Student: The target is DUF7683 domain-containing protein: MKPVVEIFDQTTEELIQTVEVPSIYMDSLAALMGWTKPEDFCFVYDLSPQQIKTIEEWTHTTIHGDNRIIQIVCLE

The starting nanobody, numbered sequentially along its chain, is: QLQLVESGGGLVQAGGSLRLSCTASGSVRPMGWFRQGPGKEREFVAVIFWRYGSTYYVDSVKGRFTISRDNAKNTLYLQMNSLKSEDTAVYYCAALGTTPRNRNYWGKGTRVTVSS

Tutor: Every structure and outcome here is a computed prediction, with nothing measured in a lab.

Student: What does Tyr56Val/Leu96Phe do to the binder?

Tutor: It is expected to reduce affinity. Originally, binder Tyr56 rests on target Pro38, and binder Leu96 on target Phe43. Shrinking one and enlarging the other may spoil the fit, but the variant has no reliable pose to show this.

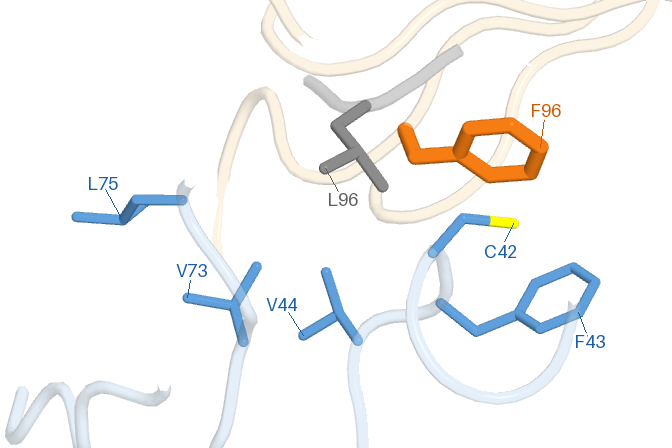
Leu96Phe, with the old side chain gray, the new one orange, and target residues including Phe43 blue. Dashes in these pictures mark polar contacts in a single prediction; the discussion ignores those that don't recur across predictions.

Student: What about Val47Met/Arg103Asp?

Tutor: This is predicted to be very damaging. Binder Val47 touches target Cys42, while binder Arg103 forms a salt bridge with target Glu6. The new arrangement is uncertain, but aspartate could repel that glutamate.

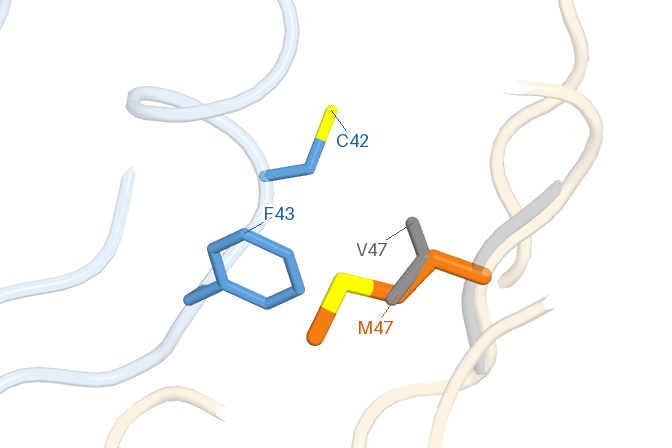
Val47Met near target Cys42 and Phe43, with the old binder overlaid on the new pose.

Student: And Arg51Tyr/Asn104Ile?

Tutor: It underperforms in silico, leaving its placement unclear. Binder Arg51 pairs with target Glu76, and binder Asn104 hydrogen-bonds to the backbone of target Val44. Tyrosine lacks the charge and isoleucine the amide, so either loss could matter.

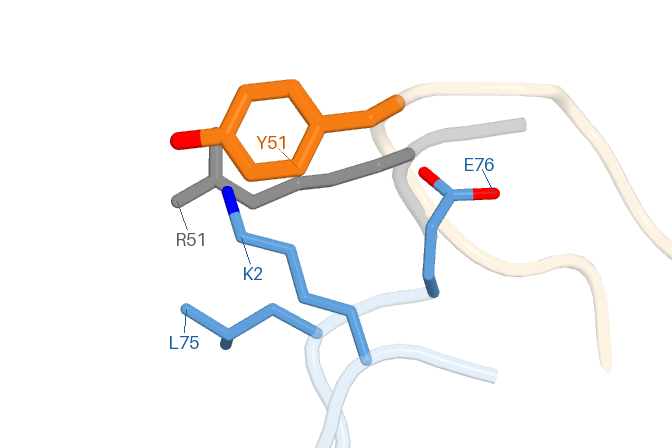
Arg51Tyr beside target Lys2, Leu75 and Glu76.

Student: How does Arg103Lys fare alone?

Tutor: The calculation disfavors it and settles on no clear pose. Lysine keeps the positive charge, which suggests that arginine's longer reach or flat, hydrogen-bonding tip matters beside target Glu6 and Val44.

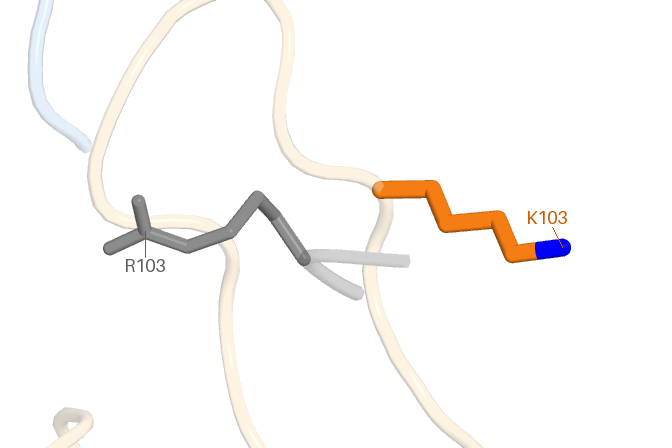
Arg103Lys, with the old binder overlaid on the new pose.

Student: And Tyr56Phe/Arg103Lys?

Tutor: That pair is predicted to destabilize the complex. The ring next to target Pro38 loses its hydroxyl, and the new contacts are uncertain. Since the lysine is unfavorable alone, we learn little about phenylalanine.

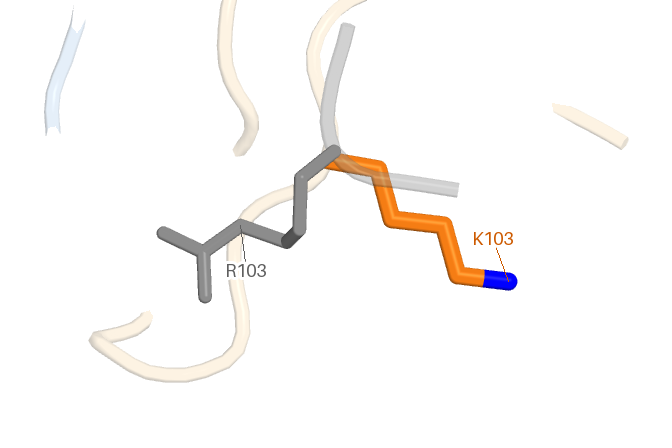
Arg103Lys in the paired variant, with the old binder overlaid on the new pose.

Student: What happens with Phe49Met/Pro100Arg?

Tutor: Affinity is expected to fall. Binder Phe49 lies against target Met1, Cys74 and Glu76. Binder Pro100 nestles among target Phe8, Glu13 and Ile69, its backbone bonding to Gln71. Flexible chains may fit these sites less well than rings, though no dependable pose confirms it.

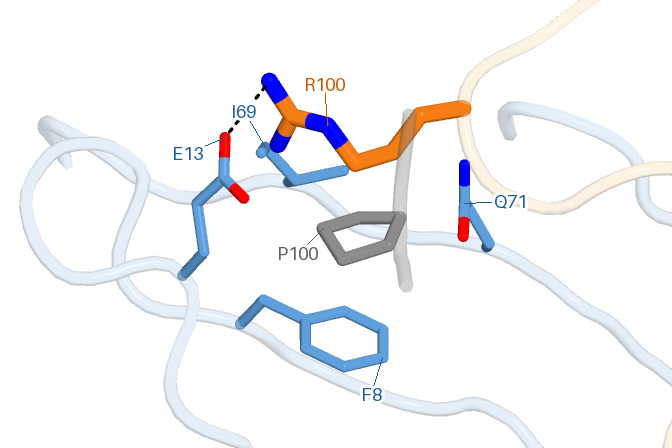
Pro100Arg among target Phe8, Glu13, Ile69 and Gln71.

Student: How about Arg29Trp/Asn104Leu?

Tutor: It underperforms badly in silico, so the starting design stays. Binder Arg29 has no steady partner, while Asn104 touches target Phe43 and Val44. Leucine cannot offer a side-chain hydrogen bond, but without a trustworthy pose, the large drop is unexplained.

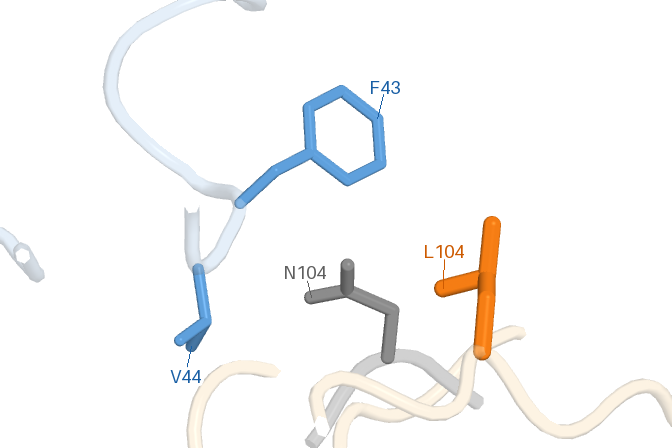
Asn104Leu beside target Phe43 and Val44.

Student: What does Met31Tyr/Asn104Val do?

Tutor: It is expected to enhance affinity and becomes the best design so far. Binder Met31 only grazes target Cys42 and Cys74, whereas tyrosine settles against target Leu75, a nonpolar partner suited to its ring. Valine gives up the asparagine's contacts, so those appear dispensable here.

Elsewhere, binder Arg29 gains a salt bridge to target Glu76, and the backbone bond of binder Arg51 moves from target Leu75 to Glu76, which binder Tyr52 no longer touches. Neither replacement can take the credit alone.

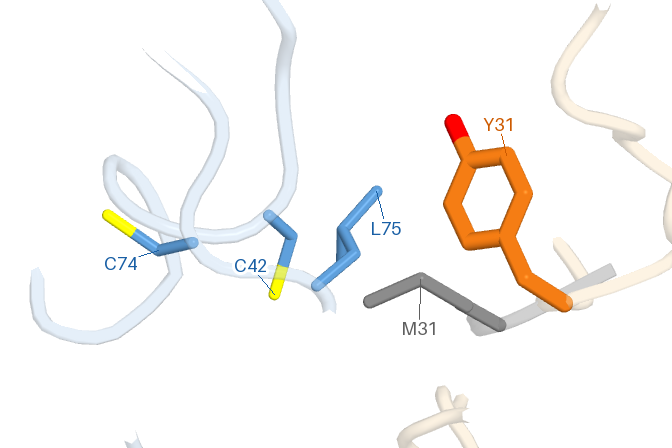
Met31Tyr near target Cys42, Cys74 and Leu75.

Student: On that background, what about Phe49Asn/Arg103Tyr?

Tutor: It is strongly disfavored by the calculation, with no convincing placement. Beforehand, binder Phe49 touches target Met1 and Phe41, and binder Arg103 bonds with both target Glu6 and Gln71. The pair probably sacrifices nonpolar packing and charge pairing together.

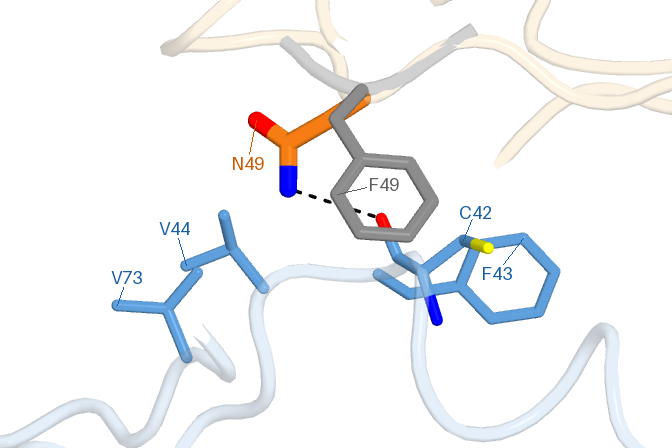
Phe49Asn near target Cys42, Phe43, Val44 and Val73, with the old binder overlaid on the new pose.

Student: And Thr99Asn?

Tutor: This variant outperforms the best design so far in silico and is carried forward. Both side chains merely brush target Glu13, so local contacts don't explain the gain. Binder Trp50 does pick up contact with target Leu75, perhaps through an indirect adjustment.

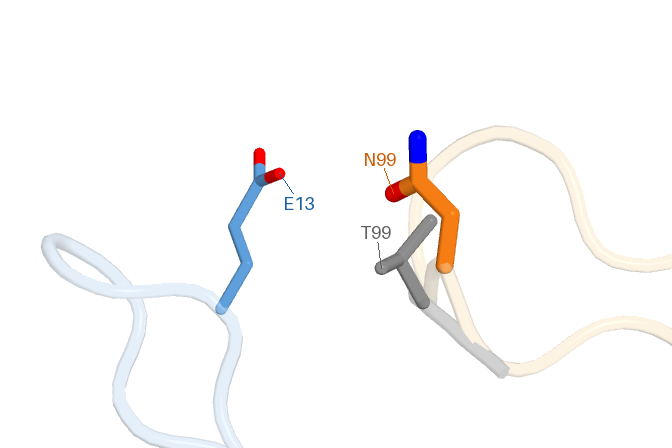
Thr99Asn beside target Glu13.

Student: What comes of Phe49Tyr?

Tutor: It is predicted to be tolerated, with about the same result, so phenylalanine stays. Tyrosine keeps target Met1, Cys74 and Leu75 but loses Phe41, while binder Tyr31 gains target Cys42. The shared six-membered ring seems to preserve enough packing.

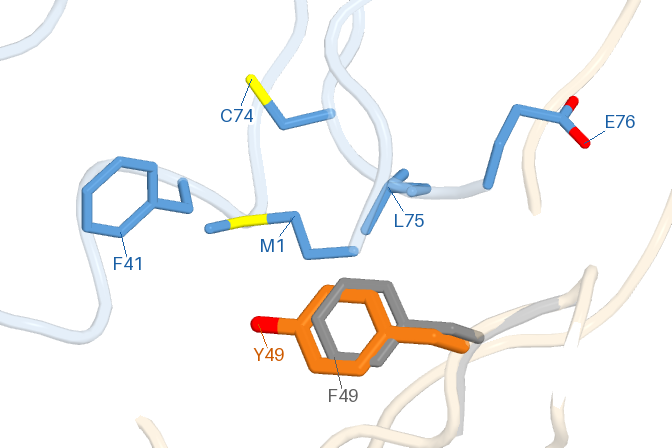
Phe49Tyr among target Met1, Phe41, Cys74 and Leu75.

Student: What about Arg29Lys/Arg103Lys?

Tutor: This is predicted to destabilize the complex greatly. The binder's arginines form salt bridges with target Glu76 and Glu6, respectively. The lysine variant cannot be placed reliably, again suggesting that charge is insufficient, although the effect at position 29 isn't isolated.

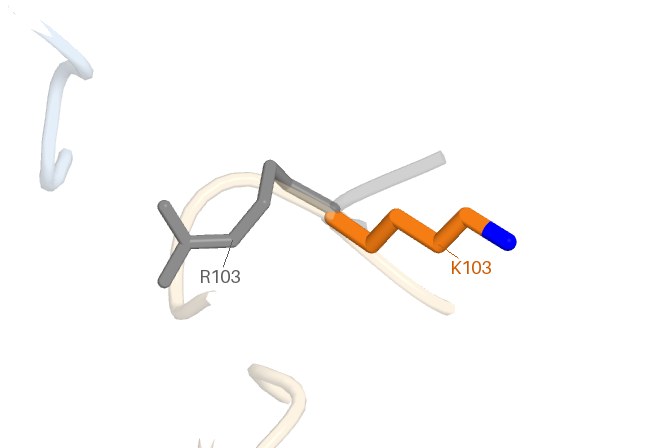
Arg103Lys in this variant, with the old binder overlaid on the new pose.

Student: And Phe49His/Thr98Ile?

Tutor: It is expected to reduce affinity sharply. Binder Thr98 hardly reaches target Phe8, whereas binder Phe49 occupies a largely nonpolar patch. Smaller, more polar histidine may suit that patch poorly, but the pose is unresolved and isoleucine could contribute.

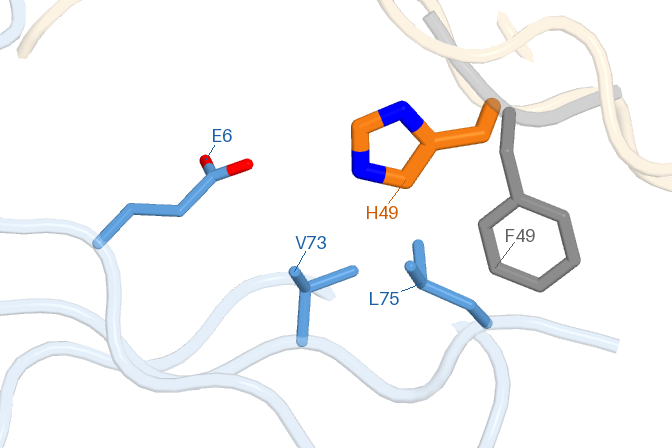
Phe49His near target Glu6, Val73 and Leu75, with the old binder overlaid on the new pose.

Student: How does Phe49Val/Pro100Tyr fare?

Tutor: The calculation disfavors it heavily and leaves its contacts uncertain. Valine may be too short to span target Met1, Phe41, Cys74 and Leu75. Tyrosine removes proline's backbone constraint and may crowd target Phe8 and Ile69.

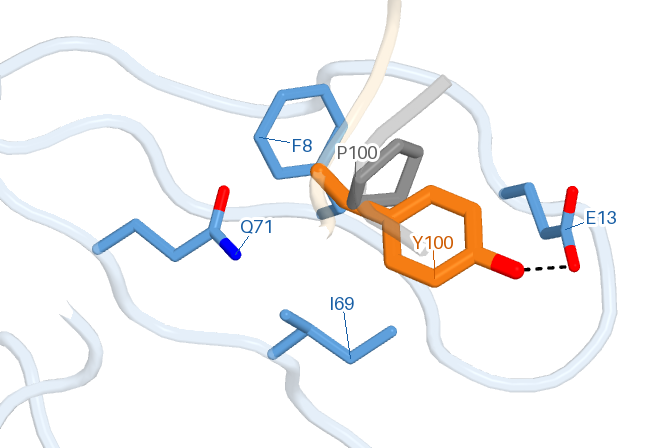
Pro100Tyr among target Phe8, Glu13, Ile69 and Gln71.

Student: What does Phe49Asn do by itself?

Tutor: It is predicted to be damaging. Asparagine trades the ring's packing for a hydrogen bond to the backbone of target Cys74. Other contacts shift too: target Leu75 loses binder Trp50 and gains binder Val47. The polar bond apparently cannot repay the lost nonpolar contact.

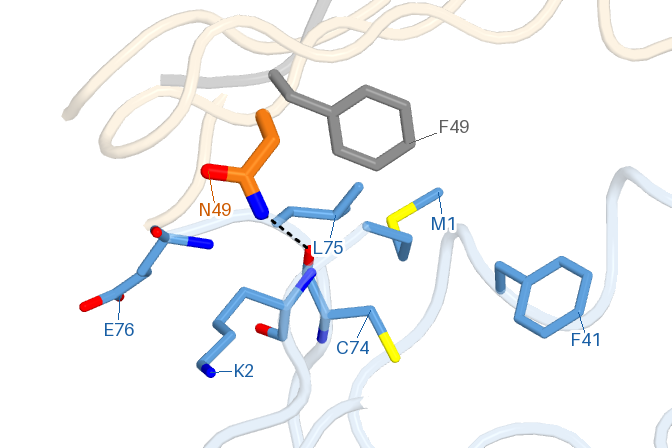
Phe49Asn among target Met1, Phe41, Cys74 and Leu75.

Student: And Tyr56Glu/Asn99Ser?

Tutor: The pair is predicted to be advantageous and is kept. Binder Tyr56 touches target Pro38 and Phe41; glutamate retains only Phe41, plausibly through its carbon stem. Serine, like asparagine, just skims target Glu13.

Meanwhile, binder Trp50 exchanges packing against target Leu75 for a backbone bond with target Glu76. Binder Tyr31 and Trp106 gain contact with target Cys42 and Phe43, respectively. The benefit may lie in these wider shifts, which either replacement could cause.

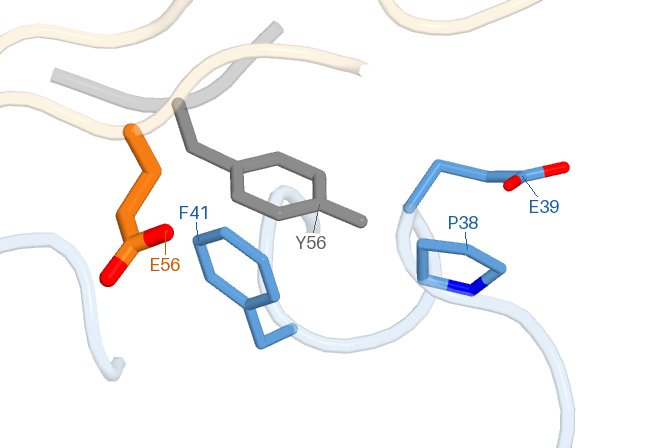
Tyr56Glu near target Pro38, Glu39 and Phe41.

Student: Which design is best overall?

Tutor: The one carrying Met31Tyr/Tyr56Glu/Thr99Ser/Asn104Val. It far outperforms the start in silico, though confidence in its predicted interface is moderate. Its sequence is: QLQLVESGGGLVQAGGSLRLSCTASGSVRPYGWFRQGPGKEREFVAVIFWRYGSTEYVDSVKGRFTISRDNAKNTLYLQMNSLKSEDTAVYYCAALGTSPRNRVYWGKGTRVTVSS

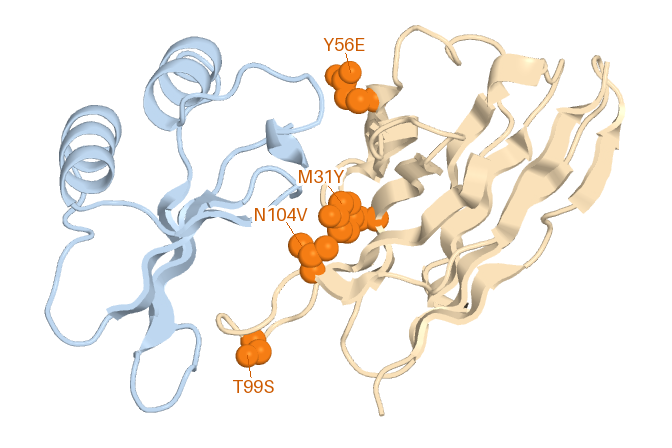
The final complex, with the target pale blue, the binder pale orange and side chains changed from the start as orange spheres.

Student: So what does this target want from a binder?

Tutor: The predictions favor phenylalanine or tyrosine at binder position 49, against target Met1, Cys74 and Leu75, and arginine at 103, paired with target Glu6. Single replacements support both preferences. They also favor keeping binder Pro100 against target Phe8 and Ile69, although that evidence comes from paired replacements.

Around these, binder Arg29, Arg51 and Arg101 meet target Glu76, Glu20 and Glu13 in the final model, while the backbone of binder Trp50 and Arg51 bonds to the end of the target chain. In the binder, Tyr31 with Val104, and Glu56 with Ser99, are favored as pairs.

The predictions argue against giving up the six-membered ring at 49, putting bulky residues at 100, or treating lysine as a stand-in for arginine at 103.